The starting design is an 85-residue helical minibinder that lays its second and third helices across a helix and a neighbouring strand of an acylphosphatase from Methanomicrobiales.

The target sequence: MKTVEIKITGRVQGIGMRNCIRHLAGKLNIRGEVMNLPDGAVRIVATLDPILLDKFISTIYGCPRALIKDIETAEIQTRSFREFSILKTDD

The starting binder: GSEEVEELKEELRRLLERHGVSPRLAEAVIRFMVRVSGRESEEERKQAIRFLLANAGGRPEEEISEEDVEEAVRIARRIRALLAQ

Computed backbone of the complex, before any changes:
Amino acid sequence: MKTVEIKITGRVQGIGMRNCIRHLAGKLNIRGEVMNLPDGAVRIVATLDPILLDKFISTIYGCPRALIKDIETAEIQTRSFREFSILKTDD
Amino acid sequence: GSEEVEELKEELRRLLERHGVSPRLAEAVIRFMVRVSGRESEEERKQAIRFLLANAGGRPEEEISEEDVEEAVRIARRIRALLAQ
């Protein structure tokens, strides 16, 4: 298991993206969290079997209404999650 | 040079359009294709690109021909090699 940070840029907020990602993560048994960032991007922190990373990213391109400009990934210090959750912002 | 990279990207754009991928997603999808073309095994590269085409284009994996997957991998790897120079 590895923990990866995934940053999605483009027109990706306000279109149901976080719910789409949570649903996709659930189908793949991926745990972690997703949130909107102040700069307009969407950030995911996911703990997954590395063999699933390409599949997970590929399914994100299928989210409706998203106009994705880029998806960046970086391995970070391993974290454990009990589920895949949407992190709240005040908005 | 960079002219060859742009020609290869255009070939990928046409391939993506044939598979239902929105032109507005093409640049991001191509960047991901180039990235995954660096996987160690040919089978890993082909599987990643097949799954990407299916998801980005909104169609079943079985509708994507092996020939198109192999073409996409070949083009993406050529782009990767040129960018590494």

Binder Ala28, Val29, Phe32 and Leu52 gather around Tyr61 on the target helix, with binder Phe51 and Asn55 against target Ser58 and Thr59. Binder Arg24 and Leu25 reach the strand, and binder Arg31 and Arg39 form salt bridges with target Asp70 and Asp54, respectively. All structures and binding effects here are computed predictions, not laboratory measurements. Each mutant is compared with the parent, meaning the best design so far.

L25K+A28R changes two residues in the binder's second helix. Leu25 rests on target Leu67 and Ile68, while Ala28 touches target Tyr61, Ile68 and Lys69 and makes a backbone hydrogen bond to the tyrosine. The short version: likely much worse binding. No reliable pose emerges. Long, positively charged side chains probably fit this close, partly nonpolar patch poorly, though either could be responsible.

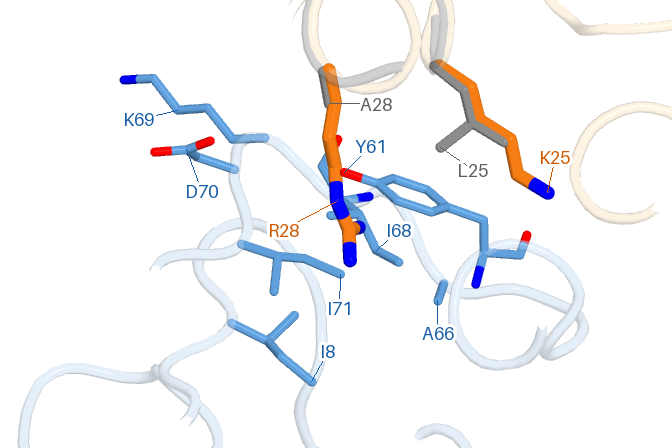
L25K+A28R laid onto the parent's pose near target Tyr61, Ile68 and Lys69, with old side chains gray, new ones orange and target residues blue. Each close-up shows one of several predicted models, with close polar atoms joined by dashes; some don't hold up in repeat predictions, and the text doesn't count them.

Q47A shortens a third-helix glutamine that has no lasting contact with the target. Swapping it in is predicted to leave a weaker binder. The pose becomes uncertain, and the contacts do not explain why.

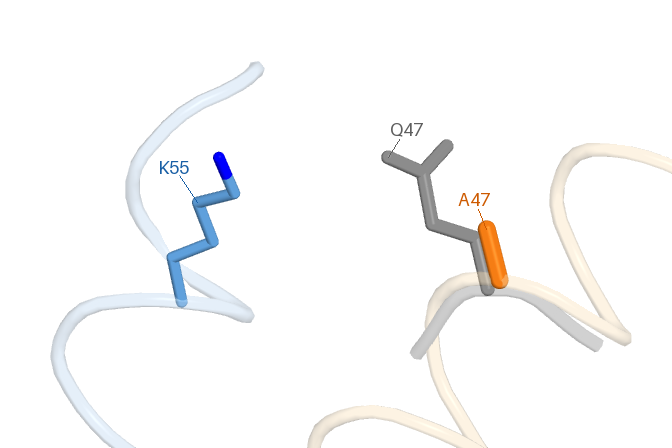
Q47A beside target Lys55.

A28S adds a hydroxyl to the alanine lying against target Tyr61, Ile68 and Lys69. Carrying it, the binder is predicted to bind far better than the parent. Ser28 keeps the alanine's contacts and adds a side-chain hydrogen bond to Tyr61, apparently supplying a polar partner at little cost in space. This mutant becomes the parent.

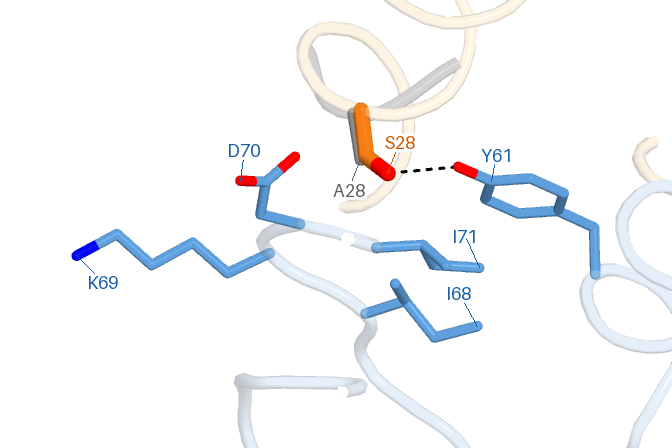
A28S with target Tyr61, Ile68 and Lys69.

R39L replaces the loop arginine that leans on target Asp54 and pairs with its charge. Predicted affinity turns out much lower. Leucine only grazes the aspartate, so the lost salt bridge is the likely cause.

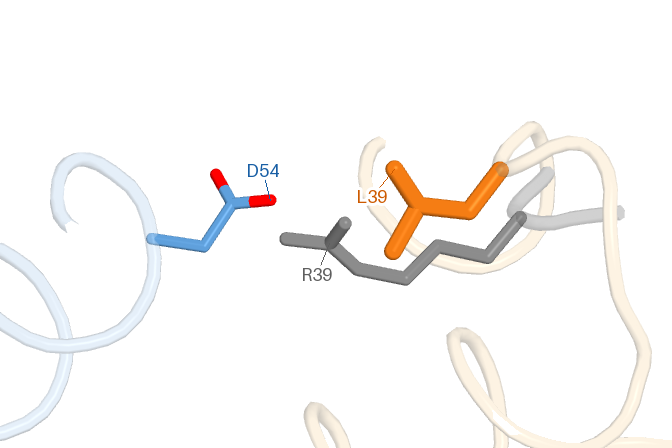
R39L beside target Asp54.

F32L+L52M alters the middle of the interface, where Phe32 covers target Asp54, Ile57, Ser58 and Tyr61, and Leu52 meets the last two. In short, binding is likely much worse. The binder has no dependable placement. Losing the broad ring could loosen the packing, but the more flexible methionine may also contribute.

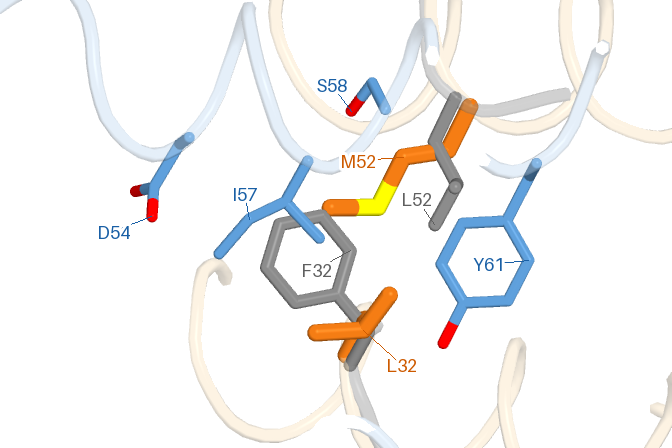
F32L+L52M laid onto the parent's pose, with target Asp54, Ile57, Ser58 and Tyr61.

L52F enlarges only the leucine against target Ser58 and Tyr61. The swap is expected to make a far weaker binder. Phe52 keeps both contacts and reaches target Ile57, but binder Ser28 loses touch with target Ile68. I suspect the ring shifts the neighbouring helix out of its preferred seat; an extra contact need not mean a better fit.

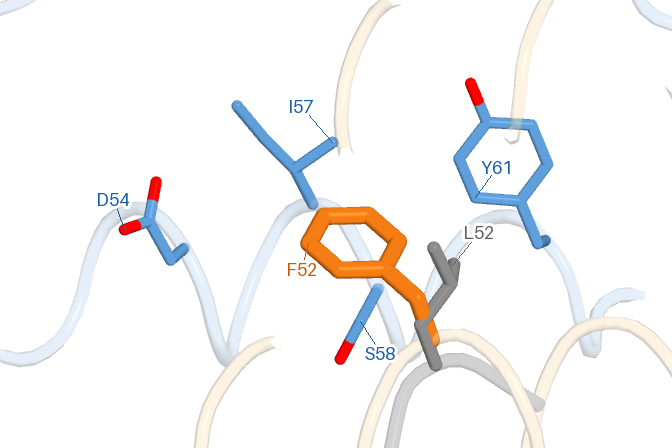
L52F with target Ile57, Ser58 and Tyr61.

R31D reverses the charge of the second-helix arginine that forms a salt bridge with target Asp70. With it, the modelled binder binds far worse than the parent. Asp31 sits close to Asp70, so an attraction has presumably become a repulsion.

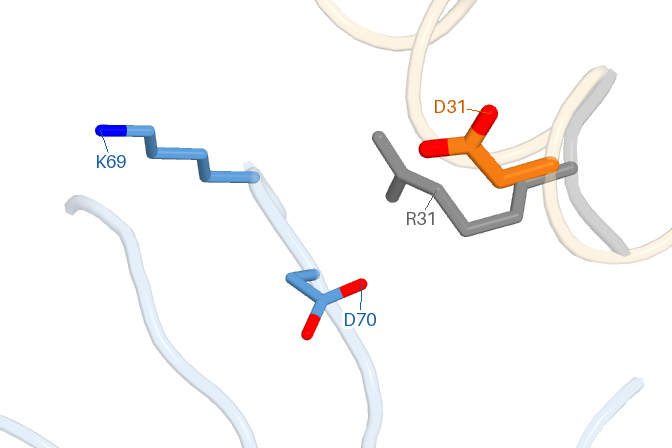
R31D beside target Lys69 and Asp70.

F32E puts an acid in place of the ring spanning target Asp54, Ile57, Ser58 and Tyr61. Computed affinity comes out much lower. There is no trustworthy pose to inspect, but glutamate would give up aromatic packing and bring a negative charge close to Asp54.

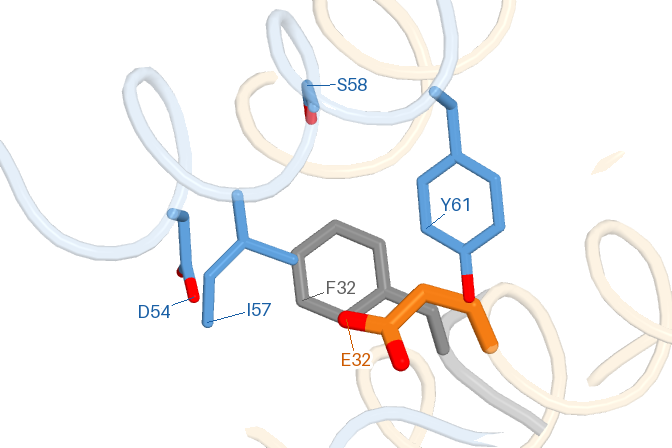
F32E among target Asp54, Ile57, Ser58 and Tyr61.

R24E reverses a charge at the start of the second helix, where Arg24 lies on target Leu67 and close to target Arg11. The short version: likely better binding. Glu24 merely brushes target Leu67 and Ile68 and shows no salt bridge, so the gain probably comes from relieving repulsion between the arginines. The replacement is carried forward.

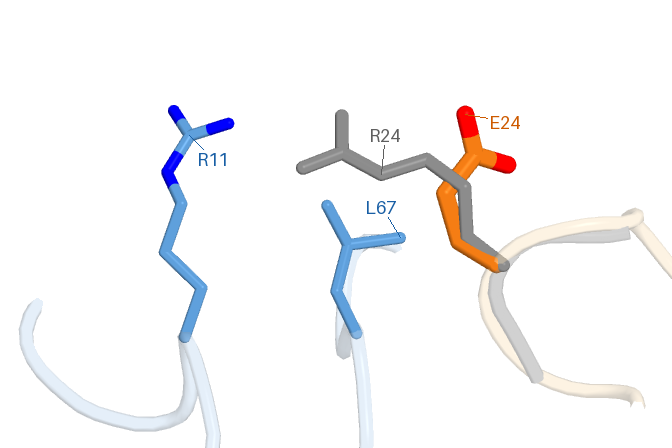
R24E with target Arg11 and Leu67.

S22H+L25Q+N55T changes a loop serine with no steady target contact, the leucine on target Leu67 and Ile68, and the asparagine on target Ser58 and Thr59. Swapping these in is predicted to give a stronger binder. His22 now reaches Leu67. Gln25 and Thr55 keep their predecessors' packing and add hydrogen bonds to the target backbone, at Ile68 and Ser58 respectively. Binder Phe32 also picks up Ser58, while binder Ser28 lets go of Ile68. Satisfying exposed backbone groups is a plausible benefit, though no single replacement can take the credit. All three join the parent.

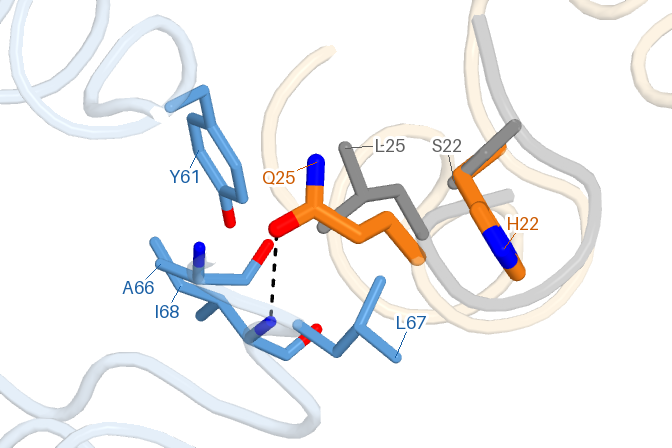
The L25Q and S22H replacements near target Ala66, Leu67 and Ile68.

V36L+T55R lengthens the valine touching target Asp54 and the threonine that sits on target Ser58 and Thr59 and bonds to the serine's backbone. Carrying both, the binder is expected to bind better than the parent. Leu36 and Arg55 meet the same target residues, and the threonine's hydrogen bond is gone. Longer side chains may cover the surface more fully, but the contacts do not settle it. This is the new parent.

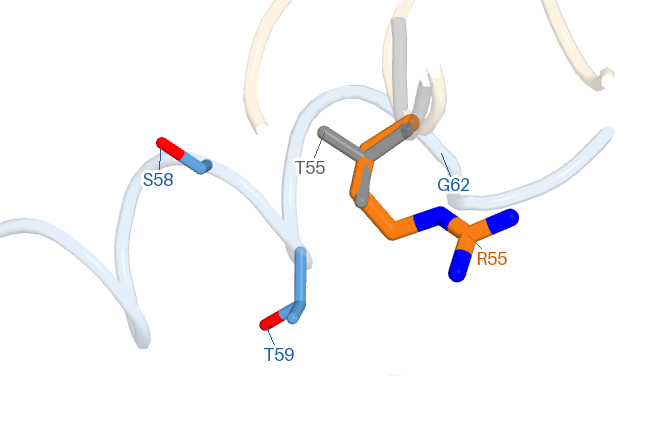
The T55R replacement with target Ser58, Thr59 and Gly62.

S28W+L36T replaces the serine that bonds to target Tyr61 and touches target Lys69, along with the leucine on target Asp54. Predicted affinity falls sharply. No convincing pose survives. Tryptophan is probably too large for a site suited to alanine and serine, although the threonine's effect cannot be separated out.

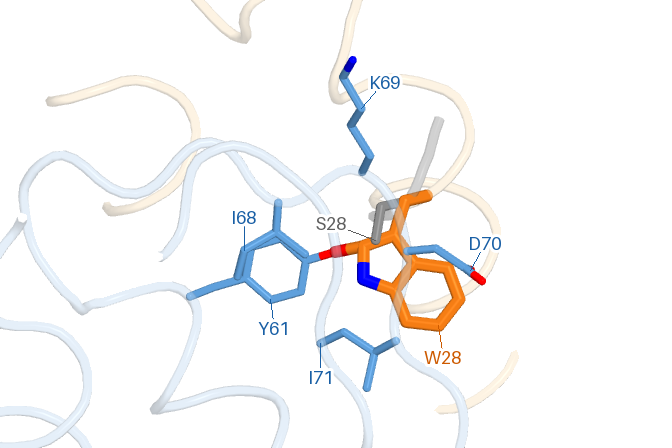
The S28W replacement near target Tyr61, Ile68 and Lys69.

H22F+F32D changes the histidine on target Leu67 and the phenylalanine across target Asp54, Ile57, Ser58 and Tyr61. The short version: likely much worse binding. Phe22 still meets Leu67, and binder Ala56 comes against Tyr61. Asp32 touches and hydrogen-bonds to Tyr61 but abandons the rest of the ring's footprint. Given the glutamate result, the acid is the likelier culprit.

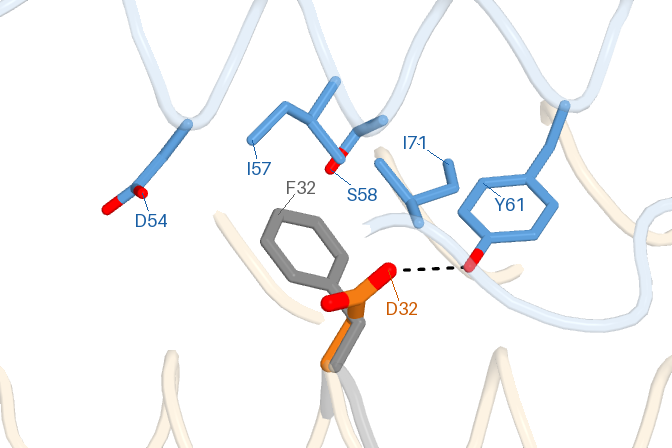
The F32D replacement among target Asp54, Ile57, Ser58 and Tyr61.

F32H+R35Y+R55I replaces that same central ring, a second-helix arginine now paired with target Asp54, and the arginine on target Ser58 and Thr59. Swapping them in should, by prediction, leave a weaker binder. His32 packs against target Ile57, Ser58 and Tyr61, and hydrogen-bonds to Ser58 and the Asp54 backbone. Tyr35 touches Asp54 without a salt bridge, and Ile55 trades Ser58 for Tyr61. The missing charge pair may outweigh the new hydrogen bonds, but the effects are entangled.

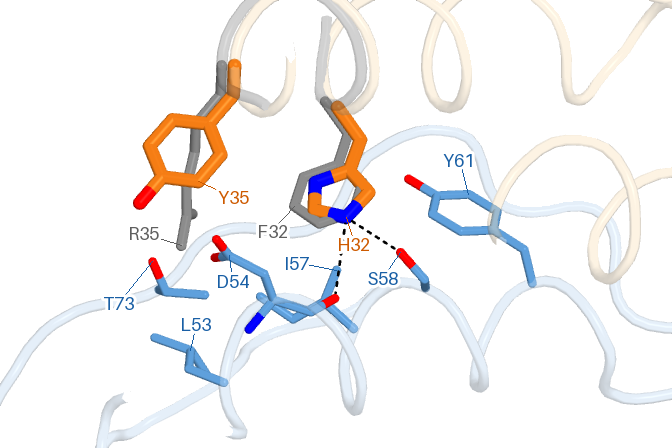
The F32H and R35Y replacements with target Asp54, Ile57, Ser58 and Tyr61.

Q25L+V29I+L52V changes the glutamine that lies on target Leu67 and Ile68 and bonds to the latter's backbone, the valine on target Tyr61, and the leucine on target Ser58 and Tyr61. With these, the binder is predicted to bind far worse than the parent. Each keeps its packing partners, but Leu25 cannot make the backbone hydrogen bond. That loss may combine with a poorer fit around Tyr61, where one side chain grows and another shrinks.

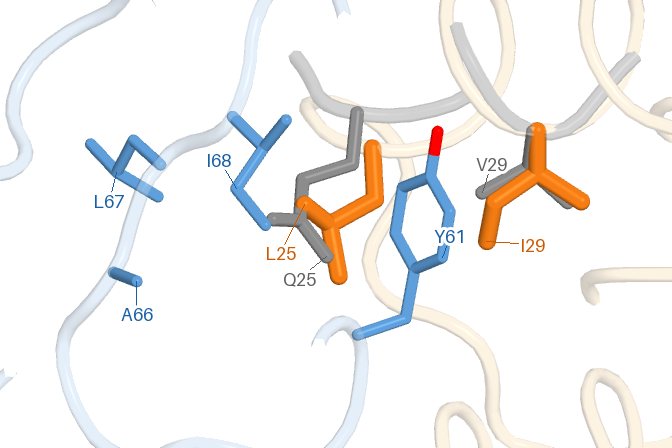
The Q25L and V29I replacements near target Tyr61, Leu67 and Ile68.

S28A+F32H removes the hydroxyl bonded to target Tyr61 and exchanges the ring covering target Asp54, Ile57, Ser58 and Tyr61. Modelled affinity turns out essentially unchanged. Ala28 retains its packing and backbone hydrogen bond. His32 preserves the phenylalanine's footprint and bonds to Ser58 and the Asp54 backbone, perhaps making up for the hydroxyl; alternatively, the serine may matter less in this parent. The parent stays as it is.

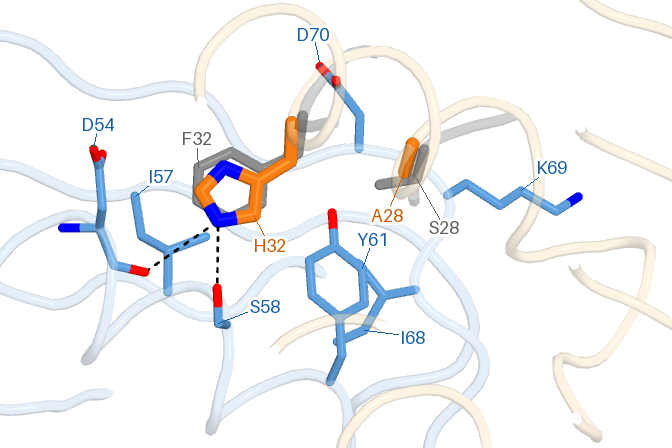
S28A+F32H with target Asp54, Ser58, Tyr61 and Lys69.

S28Y puts a large ring in place of the serine nestled against target Tyr61 and Lys69. In short, binding is likely far worse. Tyr28 touches only Lys69, both hydrogen bonds to Tyr61 disappear, and binder Gln25 comes against Tyr61 instead. With the arginine and tryptophan mutants, this suggests that position 28 has room only for a small side chain.

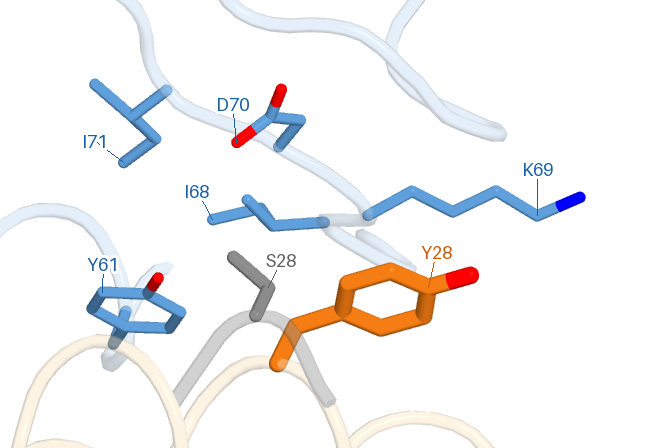
S28Y near target Tyr61, Ile68 and Lys69.

R31K+F51L replaces the arginine that pairs with target Asp70 and bonds to the target Lys69 backbone, and the phenylalanine on target Lys55, Ser58 and Thr59. Swapping these in is predicted to leave about as good a binder. Lys31 keeps the salt bridge without the backbone bond, and Leu51 gives up Thr59. Binder Phe32 loses target Tyr61, while binder Glu24 gains a salt bridge to target Arg11. The changes may offset one another, and the retained charge pair suggests that a positive charge is the main need at position 31. Neither replacement is kept.

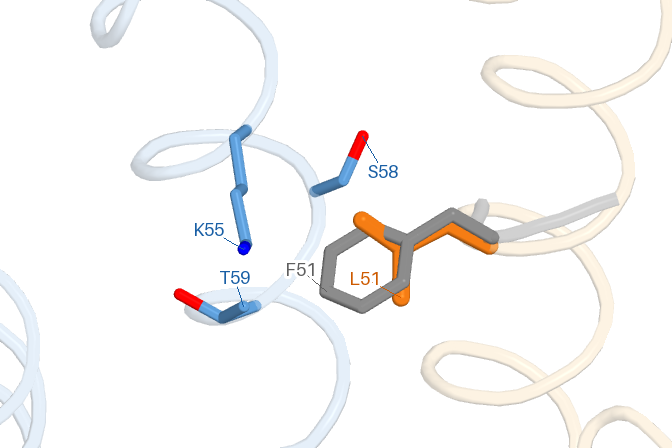
The F51L replacement with target Lys55, Ser58 and Thr59.

The best design overall is the parent reached with V36L+T55R, which differs from the start by S22H+R24E+L25Q+A28S+V36L+N55R. It is predicted to bind far better than the starting design, and its interface is modelled with confidence.

Its sequence: GSEEVEELKEELRRLLERHGVHPEQAESVIRFMVRLSGRESEEERKQAIRFLLARAGGRPEEEISEEDVEEAVRIARRIRALLAQ

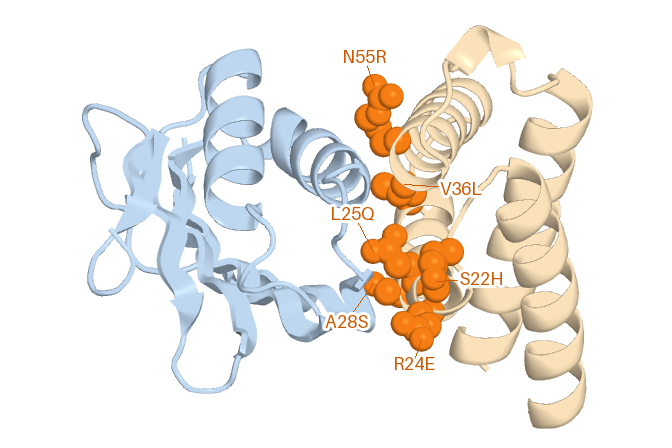
The final complex, with the target pale blue, the binder pale orange and side chains that differ from the start as orange spheres.

For this target, the predictions favor a close fit around its Tyr61. Binder position 28 should be small, preferably serine. Position 32 wants a ring, phenylalanine or possibly histidine, with Val29 and Leu52 completing the packing. Bulk at 28, acids at 32 and phenylalanine at 52 are best avoided.

Around that centre, the predictions favor complementary charge: positive side chains at binder 31, facing target Asp70, and at 39 and probably 35, facing target Asp54, with glutamate preferred to arginine at 24 near target Arg11. Binder His22 and Gln25 along the target strand, and Leu36 and Arg55 along the target helix, are also favored, though only ever as parts of combinations. Binder 51 seems to accept phenylalanine or leucine, and Gln47 is worth keeping even without a steady contact.